Side-chain replacements in a minibinder against RstB1

The target is RstB1, from Vibrio.

Target sequence: MSVITPEELKKAAGLPEHANFHGWLIHSPENDDFLLKYKEKGIVISKTWCGLPDQAIRFNRFVRALKVIELLELHNQAIIVAAFDLGRQIIVLAPNDFRERMSLPSSNPFRAHAILN

Starting binder sequence: SNLSKAAQMFLKTVRKLFDYQRENGHPKPGDKPDLVVRIPEEKFTEEELEEIRKEVKKGIDEVLQ

All structures and binding outcomes here come from computation, and none has been measured.

The first trial is R38I, in a binder loop, and the variant's predicted interaction loses strength against the starting design. Neither version can be placed reliably on the target, so contacts cannot explain the cost of trading a charged arginine for a hydrophobic isoleucine. The start remains the incumbent, the best design so far and the one on which the next replacement is made.

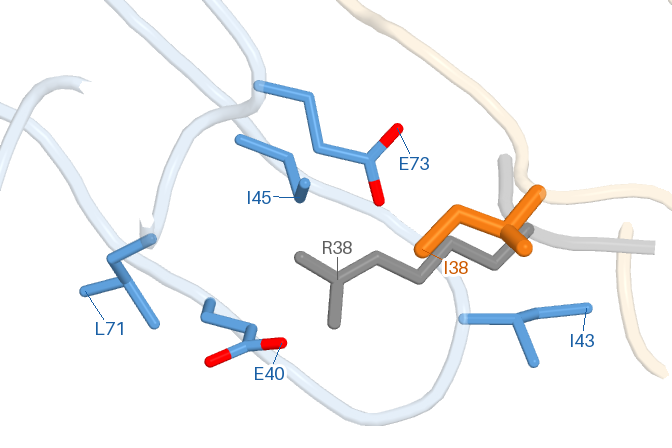
R38I with target E40, I43, I45, L71 and E73, showing the old side chain in gray, the new one in orange and target residues in blue. Throughout, dashed lines are the polar contacts of just the one model drawn; some don't hold up in repeat predictions, and the text doesn't count them.

Q21F, in the binder's first helix, appears highly beneficial to predicted binding. The glutamine version has no dependable placement, whereas F21 settles against target K39, K41, V44 and S46, all in strands. Lysines are charged only at their tips, so their hydrocarbon stems and the valine probably offer a good surface for a nonpolar ring. This variant becomes the incumbent.

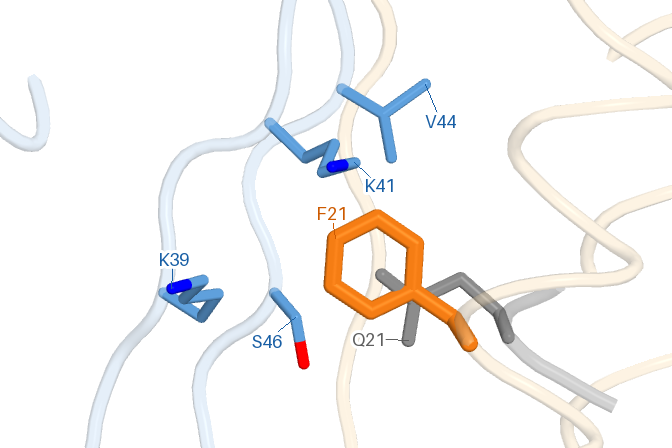
Q21F with target K39, K41, V44 and S46.

L17H, a turn earlier in that helix, is worth a look, because it impairs modelled binding. Leucine and histidine both lie against target K41 and V44, so no lost partner accounts for the result. The more polar histidine may simply be a poorer match for a valine and a lysine stem. L17 stays.

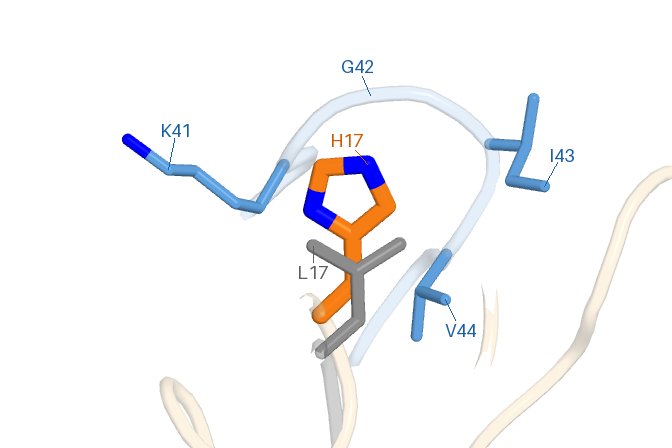
L17H with target K41, G42, I43 and V44.

Relative to the incumbent, F21E is predicted to disfavor complex formation. The ring's packing against target K39, K41, V44 and S46 gives way to a hydrogen bond with S46, while binder D34 picks up packing against target K47. An acid near lysines looks attractive on paper, but E21 forms no salt bridge with them, and the new contacts apparently fail to repay the lost nonpolar surface. F21 is retained.

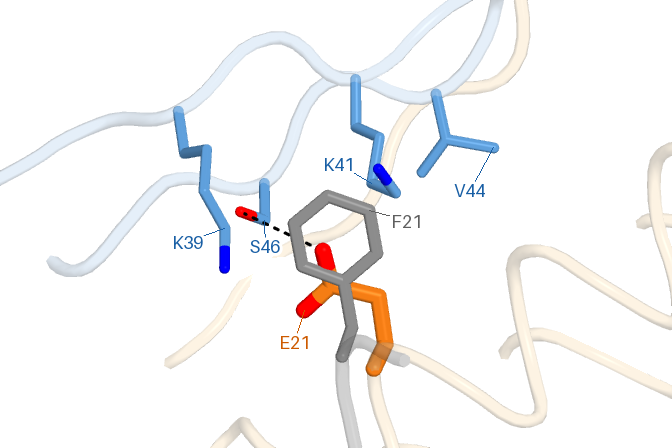
F21E with target K39, K41, V44 and S46.

The effect of D34E, in the binder's first strand, on computed binding is positive. D34 already pairs with target K47 through a backbone hydrogen bond and a salt bridge. E34 keeps both, adds packing against K47 and forms a hydrogen bond to target W49. The extra methylene probably lets the same charge reach further across the target's strand. D34E joins Q21F in the incumbent.

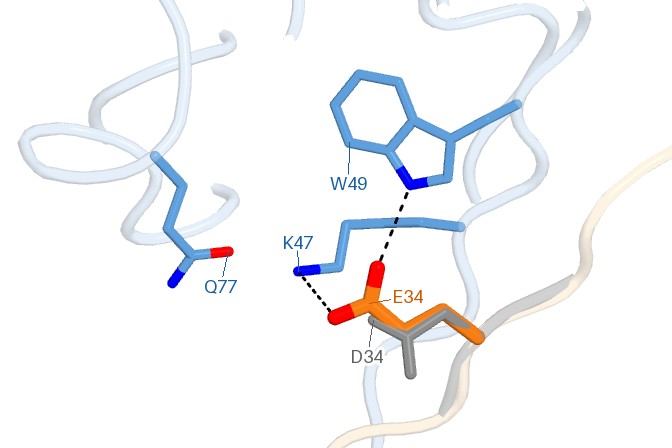
D34E with target K47, W49 and Q77.

What K32W produces, in the same binder strand, is much weaker predicted binding. K32 makes a salt bridge with target D33 and a backbone hydrogen bond with target W49, but with tryptophan there the binder no longer docks convincingly. Lost charge, added bulk or both could be responsible, and this trial cannot separate them. The replacement is dropped.

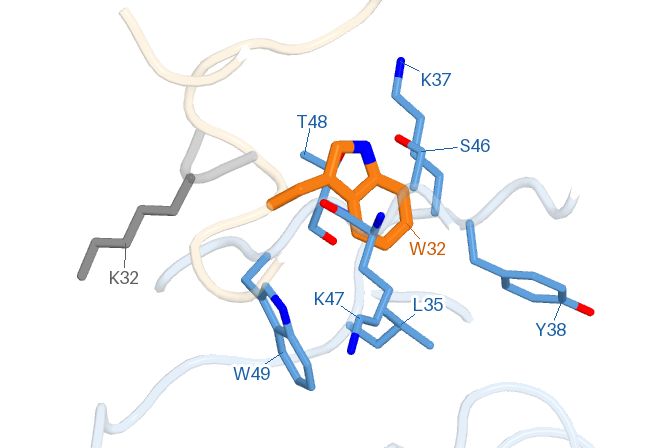
K32W laid onto the incumbent's pose, with target residues including L35, K37, Y38 and W49.

The modelled interaction of the D31V variant keeps about the strength of the incumbent's. In this binder loop, aspartate and valine both rest against target T48. Since an acid and a small hydrophobe serve about equally well, the contact seems not to depend on charge. The incumbent keeps D31.

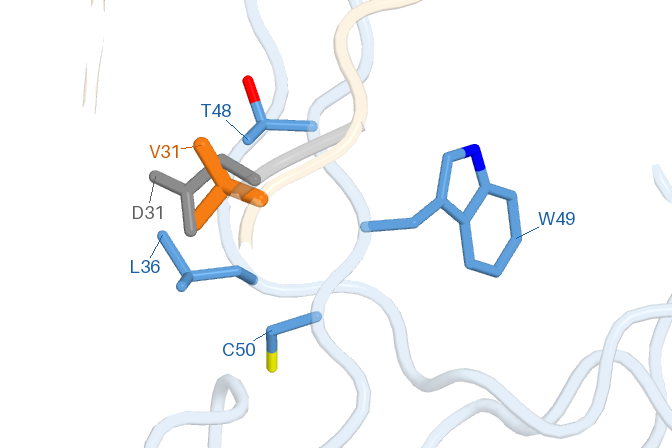
D31V with target L36, T48, W49 and C50.

F10N, in the binder's first helix, appears detrimental to predicted binding. F10 sits against target I43, a hydrophobic loop residue that the smaller, polar asparagine only grazes. Binder V14 and V37 come into contact with that isoleucine in the variant, but they apparently cannot stand in for the ring. F10 stays.

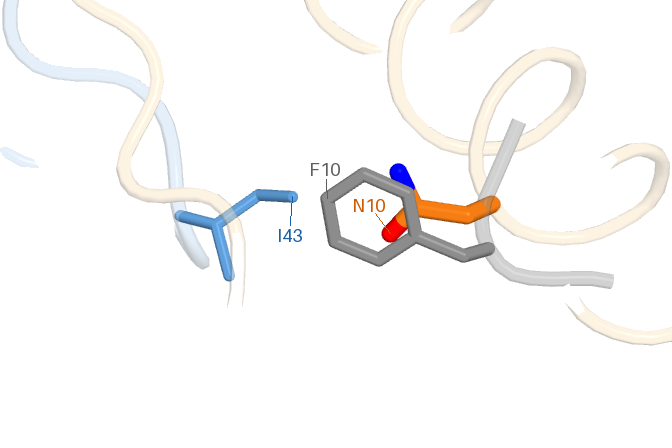
F10N with target I43.

F21L is worth a look, because it sharply impairs computed binding. Leucine holds on to target S46 but loses the phenylalanine's contacts with K39, K41 and V44. Elsewhere, binder T13 and L17 gain packing against target I43, and binder R38 gains a hydrogen bond to the backbone of target G42, without rescuing the design. Hydrophobicity alone seems insufficient at position 21, where the ring's reach and flat shape probably matter too. The incumbent is unchanged.

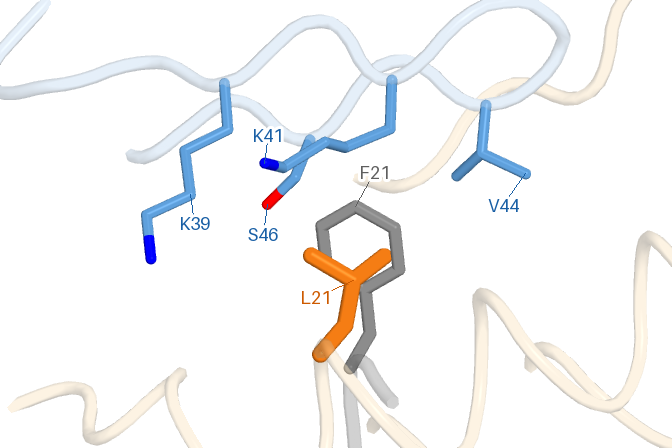
F21L with target K39, K41, V44 and S46.

Relative to the incumbent, D31Y seems to leave predicted complex formation essentially unaffected. Where aspartate meets only target T48, tyrosine spreads over target L36, T48, C50 and Q55 and forms a hydrogen bond to Q55. The contacts do not explain why this brings no clear gain, which is a good reason not to judge a design by its footprint alone. D31 is kept.

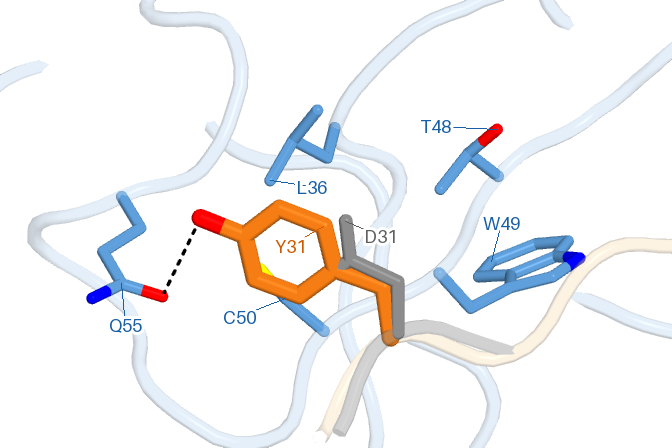
D31Y with target L36, T48, W49, C50 and Q55.

The effect of F21Y on modelled binding is strongly negative. Y21 still lies against target V44 and S46, but the phenylalanine's contacts with K39 and K41 are gone, and neighboring binder Y20 gains a hydrogen bond to target K39. The only chemical addition is a hydroxyl, which may be hard to accommodate or to strip of water without shifting the ring. Being aromatic is apparently not enough either, and F21 stays.

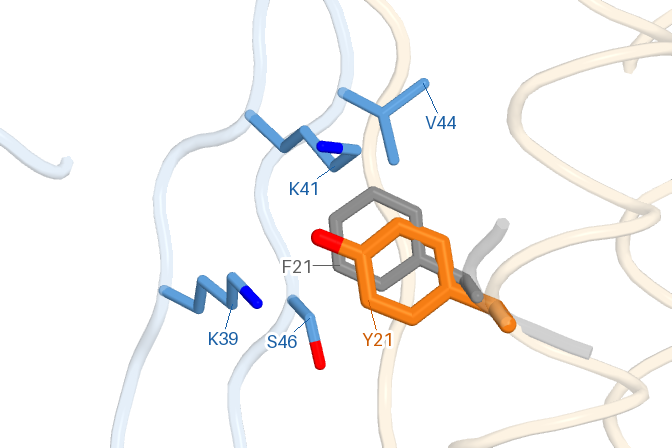
F21Y with target K39, K41, V44 and S46.

What K32R produces is tighter predicted binding. Arginine preserves the lysine's salt bridge to target D33 and its backbone hydrogen bond to target W49, and adds packing against target N31 and W49. Its flat guanidinium group plausibly supplies a broader surface while keeping the positive charge. Taken with K32W, this suggests that extra size helps here when the charge comes with it. K32R is carried forward with Q21F and D34E.

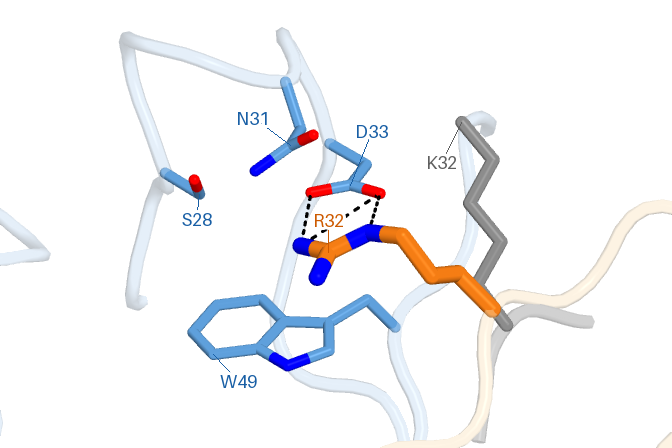
K32R with target S28, N31, D33 and W49.

The computed interaction of the G25L variant gains strength over the incumbent. Glycine in this binder loop has no consistent contact with the target, and leucine only brushes target S46 and T48. Meanwhile, binder L35 loses its packing against target V44. These changes do not readily explain the gain, although replacing a flexible glycine might steady the loop. The incumbent takes on G25L.

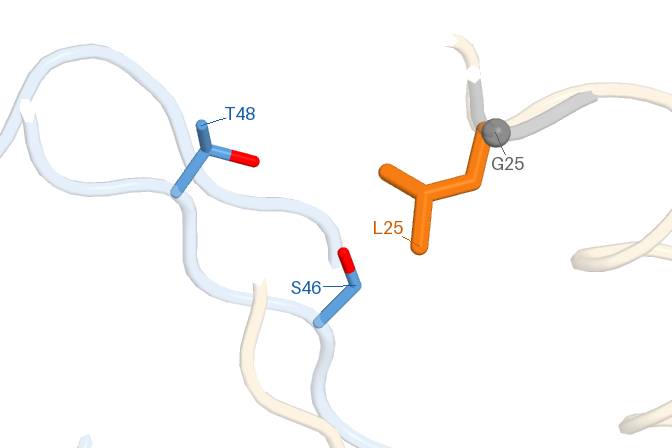
G25L with target S46 and T48.

Y20W, in the binder's first helix, appears inconsequential for predicted binding. Both rings lie along target K39 and K41, and the larger indole finds no new partner. Tyrosine may already cover the useful surface of those lysines. Y20 stays.

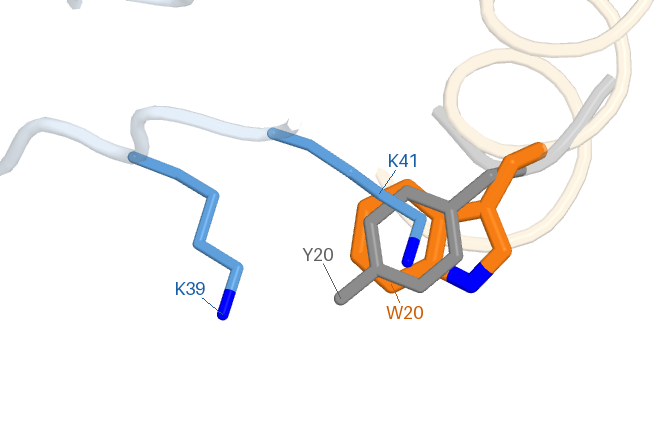
Y20W with target K39 and K41.

Y20F is worth a look, because it hardly moves modelled binding. Phenylalanine keeps the tyrosine's packing against target K39 and K41, so the hydroxyl seems dispensable. Compare binder position 21, where the same small chemical difference has a large effect: neighbors touching the same target residues can have very different tolerances. The incumbent again keeps Y20.

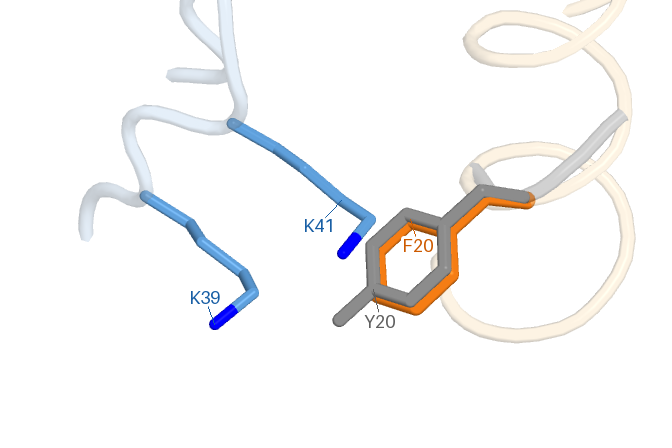
Y20F with target K39 and K41.

Relative to the incumbent, K43I, in a binder loop, is predicted to leave complex formation about as it was. Neither the lysine nor the isoleucine makes lasting contact with the target, which probably explains why losing the charge matters so little. The replacement is not carried forward.

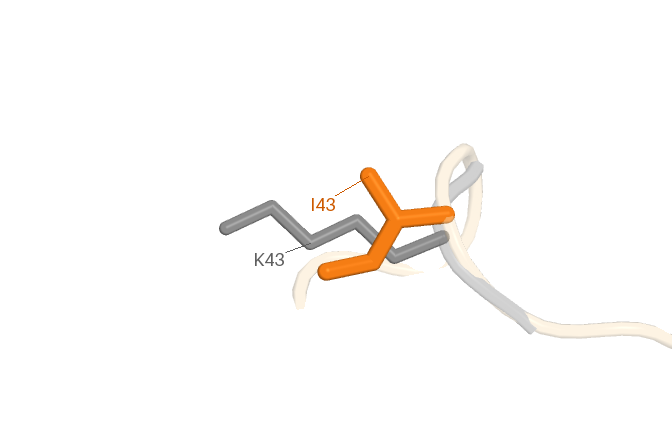
K43I, with no target residue near enough to be drawn.

The best design overall is Q21F+G25L+K32R+D34E. It has a confidently modelled interface and is predicted to bind far better than the start.

Final binder sequence: SNLSKAAQMFLKTVRKLFDYFRENLHPKPGDRPELVVRIPEEKFTEEELEEIRKEVKKGIDEVLQ

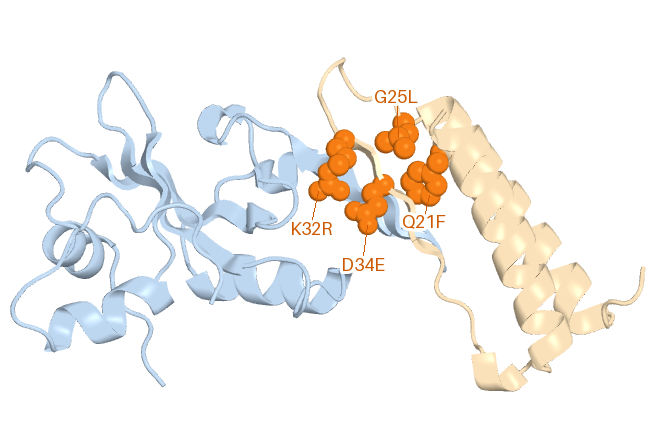
The whole final complex, with the target in pale blue, the binder in pale orange and the side chains that differ from the start as orange spheres.

Against RstB1, the predictions favor a binder that combines nonpolar packing from a helix with backbone pairing from a strand. On the helix, binder F10 covers target I43, while binder L17, F18, Y20 and F21 share the patch formed by target K39, K41, V44 and S46. Position 21 is especially demanding, with phenylalanine preferred to glutamate and greatly preferred to glutamine, leucine and tyrosine. Positions 10 and 17 do better with their hydrophobes than with the polar replacements tried, and position 20 accepts tyrosine, phenylalanine or tryptophan.

Along the strand and the loop after it, binder R32, E34, V36 and R38 make backbone hydrogen bonds with target W49, K47, I45 and I43, respectively. Here the predictions favor long side chains of complementary charge: arginine at 32 for target D33, and glutamate at 34 for target K47. Binder R38 forms salt bridges with target E40 and E73 in the final model, which may explain why it is preferred to isoleucine, though that comparison comes only from the starting design. Leucine is favored over glycine at 25 for reasons that remain uncertain.

The models see little to gain from the replacements tried at binder positions 31 and 43. What they argue against is putting polar groups at 10, 17 or 21, giving up the phenyl ring at 21, and trading the positive charge at 32 or 38 for a hydrophobe.